# Side-chain replacements in a minibinder against a Pedobacter YwqK family antitoxin

The surface that the binder covers is made of β-strands and their adjoining loops, with aromatic and aliphatic side chains lying among polar and charged ones. It belongs to a YwqK family antitoxin from Pedobacter, of which the sequence below may be a single domain. The binder is a 73-residue miniprotein. All structures and all changes in binding described here come from computation on predicted interfaces, and none has been measured.

Target sequence: MNYKSIHHEKIFIRHHPFFVFNLASAQKEKPCGIKDGLQEGTCKQFFANGKLSATANWKKGKKEGIANYYYENGQLKITGNFTKDKRNGEWKYFYENGAIEADEFYVYRDFAELKEGTFKKFFKNRKPEEVCVYVDDKLEGNFTSYFNNGTISQQGAYHNDKQEGNWKSFFESGKPKCESFYVNGNKEGTRICRDETAKIVSEELYKNGVKIK

Starting binder sequence: MRDLDKLFDSKTQRFEFVTDEGNELDVIAEKDEDGNIKLAVQVKDKDGNDVPLSEVGSIELTPDGKLIFTKVK

The two are predicted to dock like this:
């Protein structure tokens, strides 16, 4: 039954405050159930103004399957899949203007969610902000970050969550700034930094993460 | 972790549930200034009549947004 007395308007004062009851919508869809005391089926959440804030699928009190989260303006905010309350597969995050904010990848393994795959962040102007790779919940492989004008800010690689190999940084102009080398997360060899005219402004020598010159 | 914070972006959220007995629960969760969750629950029986929550059971909403319902015997 829809509680449809005239005091049900969204800006009204009621004896039972704050409540817009939408039974007709719930009865029309597969409603969120309580089965053996636990959430089961497709469950909806709403903002105070009555607009949809989330949908998620539940099985035996755990999130299982697709979930969608929304901004108050109705735009999709987050979408992804759960397995037993853990993120599994691709997860997408969006800004209020509909532009992608992040693209993330997870696997469910041994009752844990682990980062597994290429992770991307974006600026509001839709240009990439950061790209990195995870394997078994650890940074592994190429890393690139960007300025919001689309030029590369930093570039290098990780192995087992640690910086490994050649690392470069750049000015917003795209001109080289610093170059360093890493072994197992420690600086090794020569670090060279330049100003925007390409003139060397520092040259440092490292051994086992310690500056020796 | 950011995901749980995004579930409670606003101070007030509303949930709709149906029990095995056909009781419809409308749950309003409001976060206070200290971050505590307060619940207001309205229950309609299968005939659409308002009934007190105490006649059908009790309800708990965990901080991660899970609902636990215990029916009266």

In the starting complex, the binder's first strand forms backbone hydrogen bonds with target C32, I34 and F46, while its fifth strand meets target I34, G37, Q39, W58 and D85. The binder's N-terminal loop reaches target Y69 and K77. Each candidate carries replacements in the binder and is compared with the parent, the best design up to that point.

## The first strand and the loop after it

With V18T/K44L, predicted binding goes down sharply. In the parent, binder V18 rests against target P31 and makes backbone hydrogen bonds to target C32 and I34, while binder K44 touches target L23. The candidate yields no reliable complex, so its new contacts are unknown. Threonine keeps the shape of valine but puts a hydroxyl in place of a methyl, which may suit the nonpolar proline ring poorly. K44L could also be responsible.

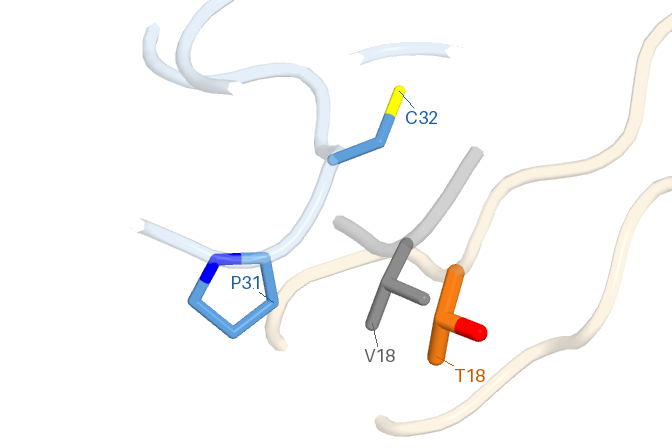
Binder replacement V18T near target P31 and C32, with the old side chain gray, the new one orange and the target's residues blue. Dashes in these pictures mark polar contacts in a single prediction; a bond that most other predictions lack is treated as absent in the text.

The binder is next modified by D20E, and its predicted affinity rises greatly. Binder D20 sits in the loop after the first strand, close to the like charge of target D36. Glutamate remains near that charge but also lies against target K35, and binder F8 picks up a contact with target Q45. The extra methylene plausibly supplies the reach needed to meet the lysine. D20E is carried forward.

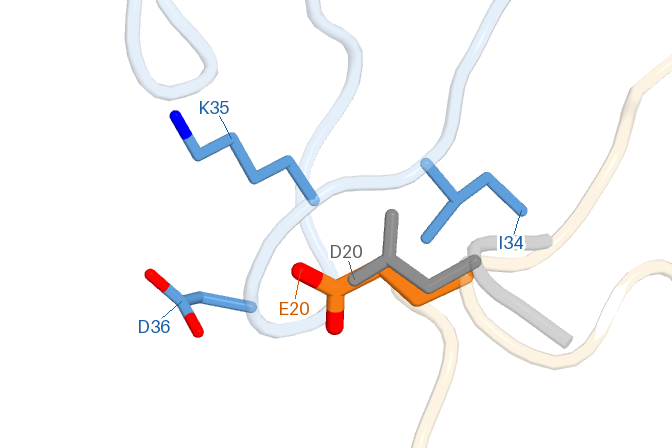
Binder replacement D20E beside target I34, K35 and D36.

## The binder's sheet and its connecting loops

After I37L/P63L, modelled binding is better than that of the parent. Position 37, in the binder's third strand, has no persistent target contact with either side chain. Binder P63 has none either, but L63 makes a backbone hydrogen bond to target Q45. Binder F8 meanwhile leaves target Q45, and binder F17 leaves target Q39. Removing proline frees a backbone amide and relaxes the loop, which could explain the gain, although neither replacement is tested alone. Both enter the parent.

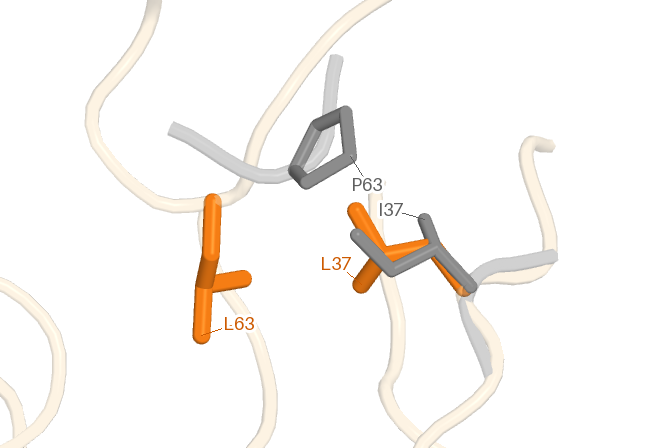
Binder replacements P63L and I37L, with the old binder overlaid on the new pose and no target residue near enough to draw.

The V18E/I28W candidate is set against the parent, and its computed binding is far inferior. Binder E18 preserves the contact with target P31 and the backbone bonds to target C32 and I34. In the second strand, binder I28 grazes target F18, whereas W28 finds no lasting partner. The binder moves, gaining contacts with target F46 and Q39 but losing those from its L7, F8 and L63 to target K77, A54 and Q45, respectively. Both polar substitutes for V18 thus accompany large losses, which suggests a nonpolar preference, but each comes with another replacement.

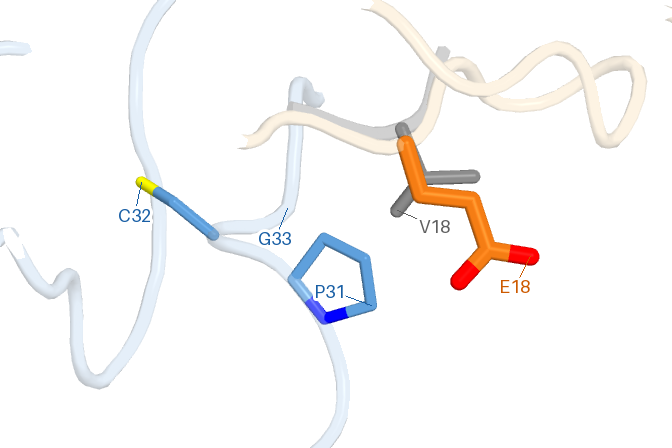
Binder replacement V18E beside target P31, C32 and G33.

K38Y is predicted to make the binder bind no differently. Binder K38, in the third strand, has no regular contact with the target. In an altered pose, the tyrosine touches target M1, F12 and R14. Binder N36 and L37 also engage target F12, and binder I28 meets target F19. These additions along the target's N-terminal stretch bring no evident benefit, and the parent is retained.

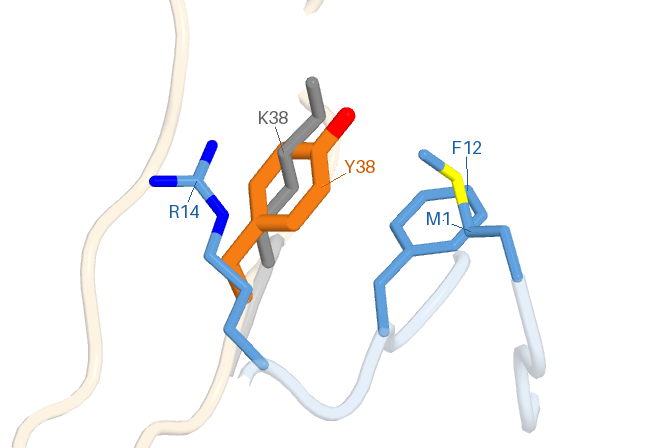
Binder replacement K38Y with target M1, F12 and R14.

## The fifth strand and its surroundings

When L67V is tried, binding holds steady in the model. Binder L67 lies against target I34 and Q39 and makes a backbone hydrogen bond to the latter. The shorter valine keeps both interactions with target Q39 but loses target I34 as the pose adjusts. Either aliphatic side chain seems adequate, perhaps because the backbone bond survives. The parent keeps leucine.

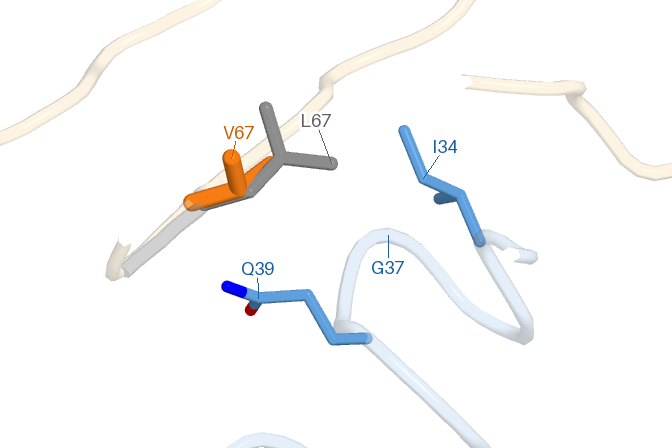
Binder replacement L67V near target I34, G37 and Q39.

With R14Y/K66L/I68T, predicted binding goes down steeply. Binder Y14 retains the arginine's interactions with target F46 and adds target L23 and F47. Binder K66 lies against target W58, hydrogen-bonds to the backbone of target G61 and forms a salt bridge with target D85. Leucine gives up the polar interactions and instead touches target A56, W58, K63, Y69 and F82. Binder position 68 stays marginal with either side chain.

The binder is displaced, making new contacts with target I34, A48 and K63, while its L7 loses the bond to target K77 and its F8 leaves target A54 and Y69. A reasonable inference is that added nonpolar contact does not repay these losses, though the replacements cannot be assessed separately.

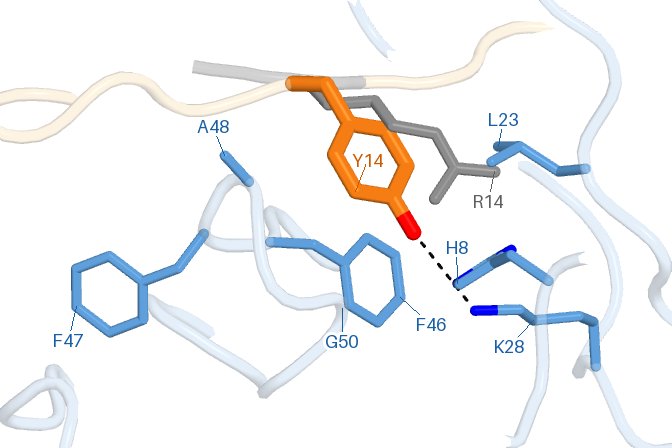
Binder replacement R14Y among target residues including L23, F46, F47 and A48.

The binder is modified by T62S, and its predicted affinity is essentially unchanged. Neither threonine nor serine at this fourth-strand position holds a contact with the target, although binder F8 regains target Q45. Dropping a methyl group here appears to matter little, and the replacement is not kept.

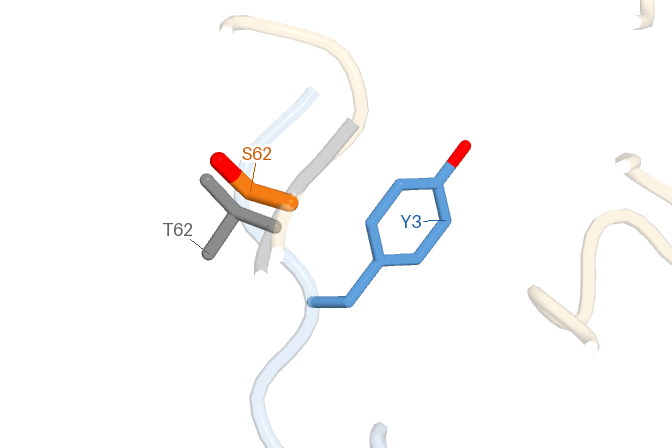
Binder replacement T62S with target Y3.

After E20Q/K66L, modelled binding is much worse than that of the parent. Binder E20 in the current parent touches target K35 and hydrogen-bonds to the backbone of target D36, while binder K66 engages target W58, G61 and D85. No dependable pose emerges for the candidate. Glutamine would remove the repulsion from target D36 but also any attraction to target K35, and leucine cannot form a salt bridge. Either lost charge may matter, and K66L is shared with the earlier large decline.

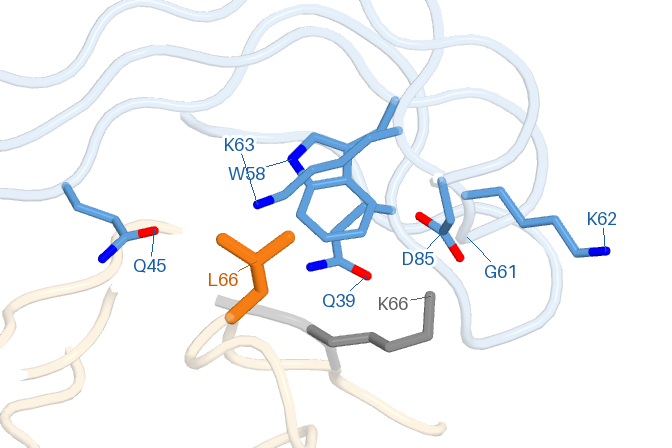
Binder replacement K66L, overlaid on the parent's pose, near target residues including W58, G61, K63 and D85.

## The binder's N-terminal loop

The L7A/L25D candidate is compared with the parent, and its computed binding is markedly inferior. Binder L7 sits against target Y69 and I78, with a backbone hydrogen bond to target K77, and binder L25 only brushes target I34. The candidate cannot be placed with confidence. Alanine probably leaves the nonpolar patch poorly covered, while an aspartate in the second strand may destabilize the binder's sheet. The two effects are not distinguished.

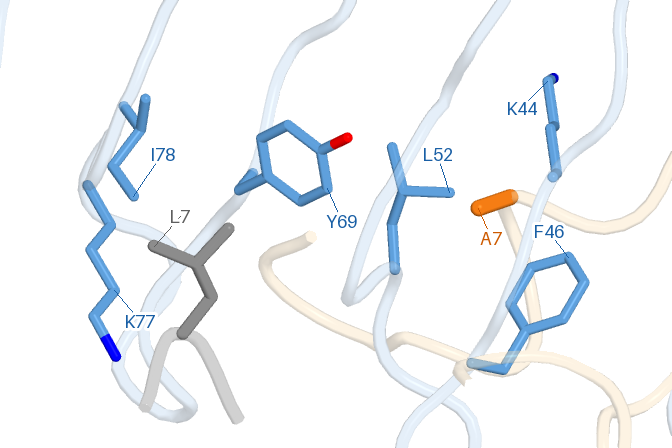
Binder replacement L7A, overlaid on the parent's pose, near target residues including Y69, K77 and I78.

R2D/D26V/F69M makes the binder bind worse, according to the prediction. Binder R2 lies against target Y93 and forms salt bridges with target E101 and E104, whereas D2 has no stable contact. Binder position 26 has none before or after, and M69 keeps the phenylalanine's contacts with target I34 and G37, including the backbone bond. The pose changes, and binder F17 regains target Q39. A short acidic side chain facing glutamates is the likeliest cause of the decline, though it is not isolated.

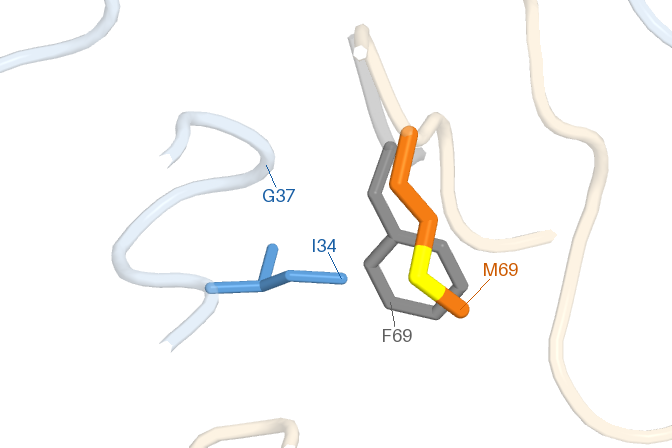
Binder replacement F69M beside target I34 and G37.

When L4K/T12A/F17I is tried, binding drops in the model. Binder L4 touches target Y69, but the lysine lies instead against target R87, another positive side chain. Binder A12 retains only a faint trace of the threonine's contact with target A48, and I17 preserves the phenylalanine's contacts with target C32 and I34. As the binder repositions, its E16 meets target F46, but its L63, L67 and F69 lose interactions with target Q45, I34 and G37, respectively. The decline may reflect several modest losses together.

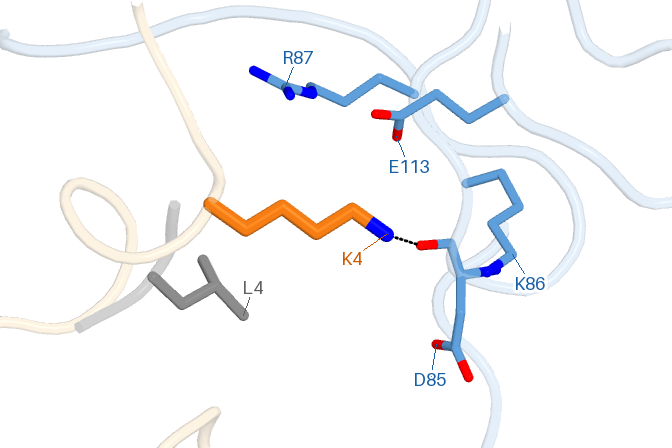
Binder replacement L4K, with the old binder overlaid on the new pose, near target D85, K86, R87 and E113.

With R2Y/K11Q/L67V, predicted binding goes up. Binder Y2 gives up the arginine's salt bridges but lies against target K77, I78 and Y93 and hydrogen-bonds to target E101. Binder Q11 touches target F47, where the lysine has no steady partner, and V67 keeps the leucine's interactions with target I34 and Q39. In the adjusted pose, binder M1 meets target Y93 and E101 and makes a backbone bond to target E104, while binder L7 loses its bond to target K77.

Tyrosine seems suited to this mixed surface, offering a ring to the nonpolar groups and a hydroxyl to the glutamate. Since L67V alone is neutral, the gain probably involves R2Y, K11Q or both. All three replacements pass into the parent.

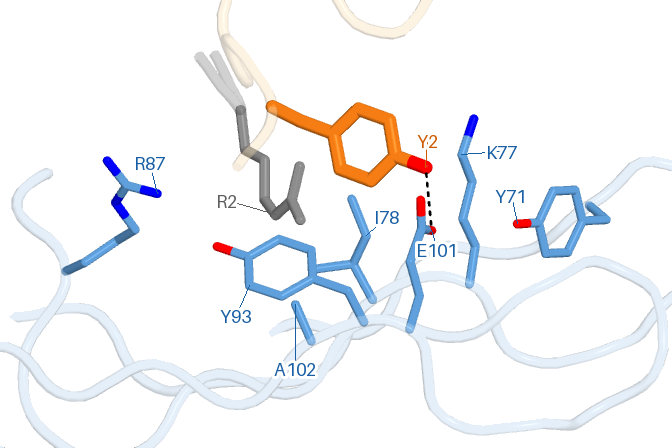
Binder replacement R2Y among target residues including K77, I78, Y93 and E101.

## Charged positions along the strands

The binder is modified by E16N/E24L/K66A, and its predicted affinity falls substantially. Binder N16 keeps the glutamate's backbone bond to target C32. Binder L24 touches target F21 and P31, where E24 has no persistent contact. Binder A66 still meets target W58 but loses the bond to target G61 and the salt bridge with target D85, and the pose moves. Every candidate that removes K66 fares far worse, which points to its polar interactions, although it is never replaced alone.

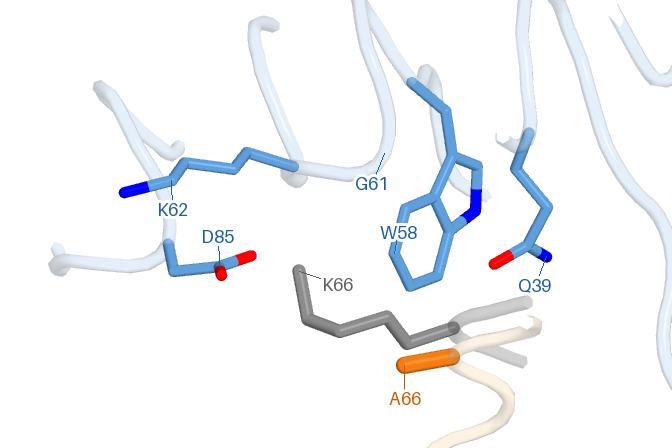
Binder replacement K66A near target Q39, W58, G61, K62 and D85.

After R14Y/E20I/I28N, modelled binding is far worse than that of the parent. In the parent, binder R14 pairs with target F46, binder E20 engages target K35 and D36, and binder I28 has no steady contact. The candidate gives no trustworthy complex. Isoleucine cannot reproduce the glutamate's side-chain hydrogen bond or charge, consistent with the decline seen with E20Q. However, R14Y and a change at position 28 also appear in earlier large losses, so the cause remains uncertain.

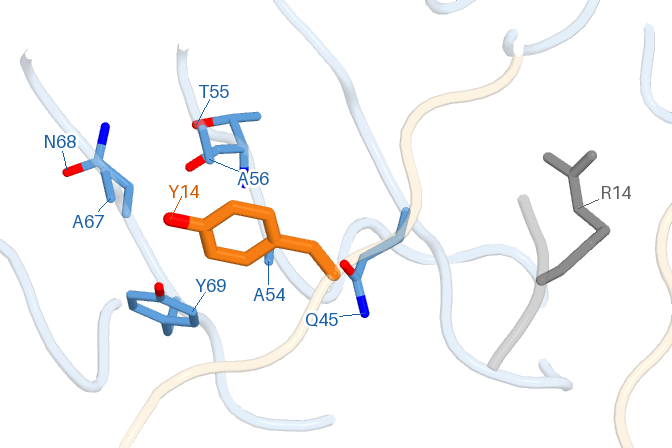
Binder replacement R14Y, overlaid on the parent's pose, with target residues including Q45, A54, A56 and Y69.

## The whole interface

The best design carries R2Y/K11Q/D20E/I37L/P63L/L67V. It is predicted to bind far better than the starting binder, and its interface is modelled with confidence.

Final binder sequence: MYDLDKLFDSQTQRFEFVTEEGNELDVIAEKDEDGNLKLAVQVKDKDGNDVPLSEVGSIELTLDGKVIFTKVK

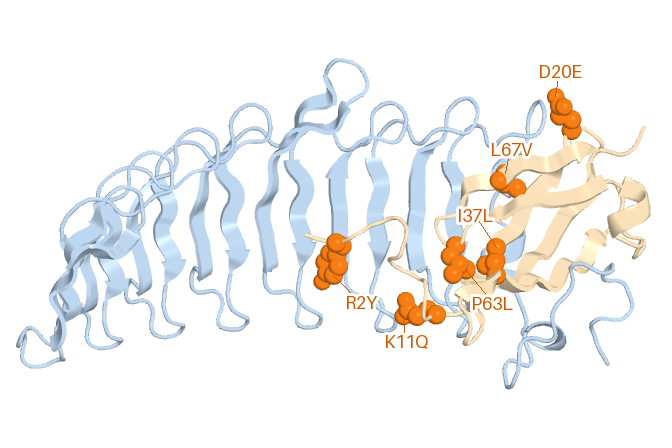
The whole final complex, with the target pale blue, the binder pale orange and the side chains that differ from the start shown as orange spheres.

The predictions favor a binder that preserves backbone pairing from its positions 14, 16, 18 and 69 to target F46, C32, I34 and G37. The clearest side-chain preference is glutamate at binder position 20, long enough to reach target K35 and the backbone of target D36. Evidence from combined replacements supports lysine at binder position 66, spanning target W58, G61 and D85, and nonpolar side chains at binder positions 18, against target P31, and 7, against target Y69 and I78. It also favors tyrosine at binder position 2, near target Y93 and E101, together with glutamine at 11, and leucine at 63 together with leucine at 37. Binder position 67 accepts leucine or valine.

The predictions argue against removing the charges at binder positions 20 and 66, making position 18 polar, shortening L7, or placing an acid at position 2 or a lysine at position 4. These cautions all come from candidates with more than one replacement. They also suggest that extra contacts, whether with the target's N-terminal stretch or in exchange for well-placed polar interactions, are not enough to improve a design.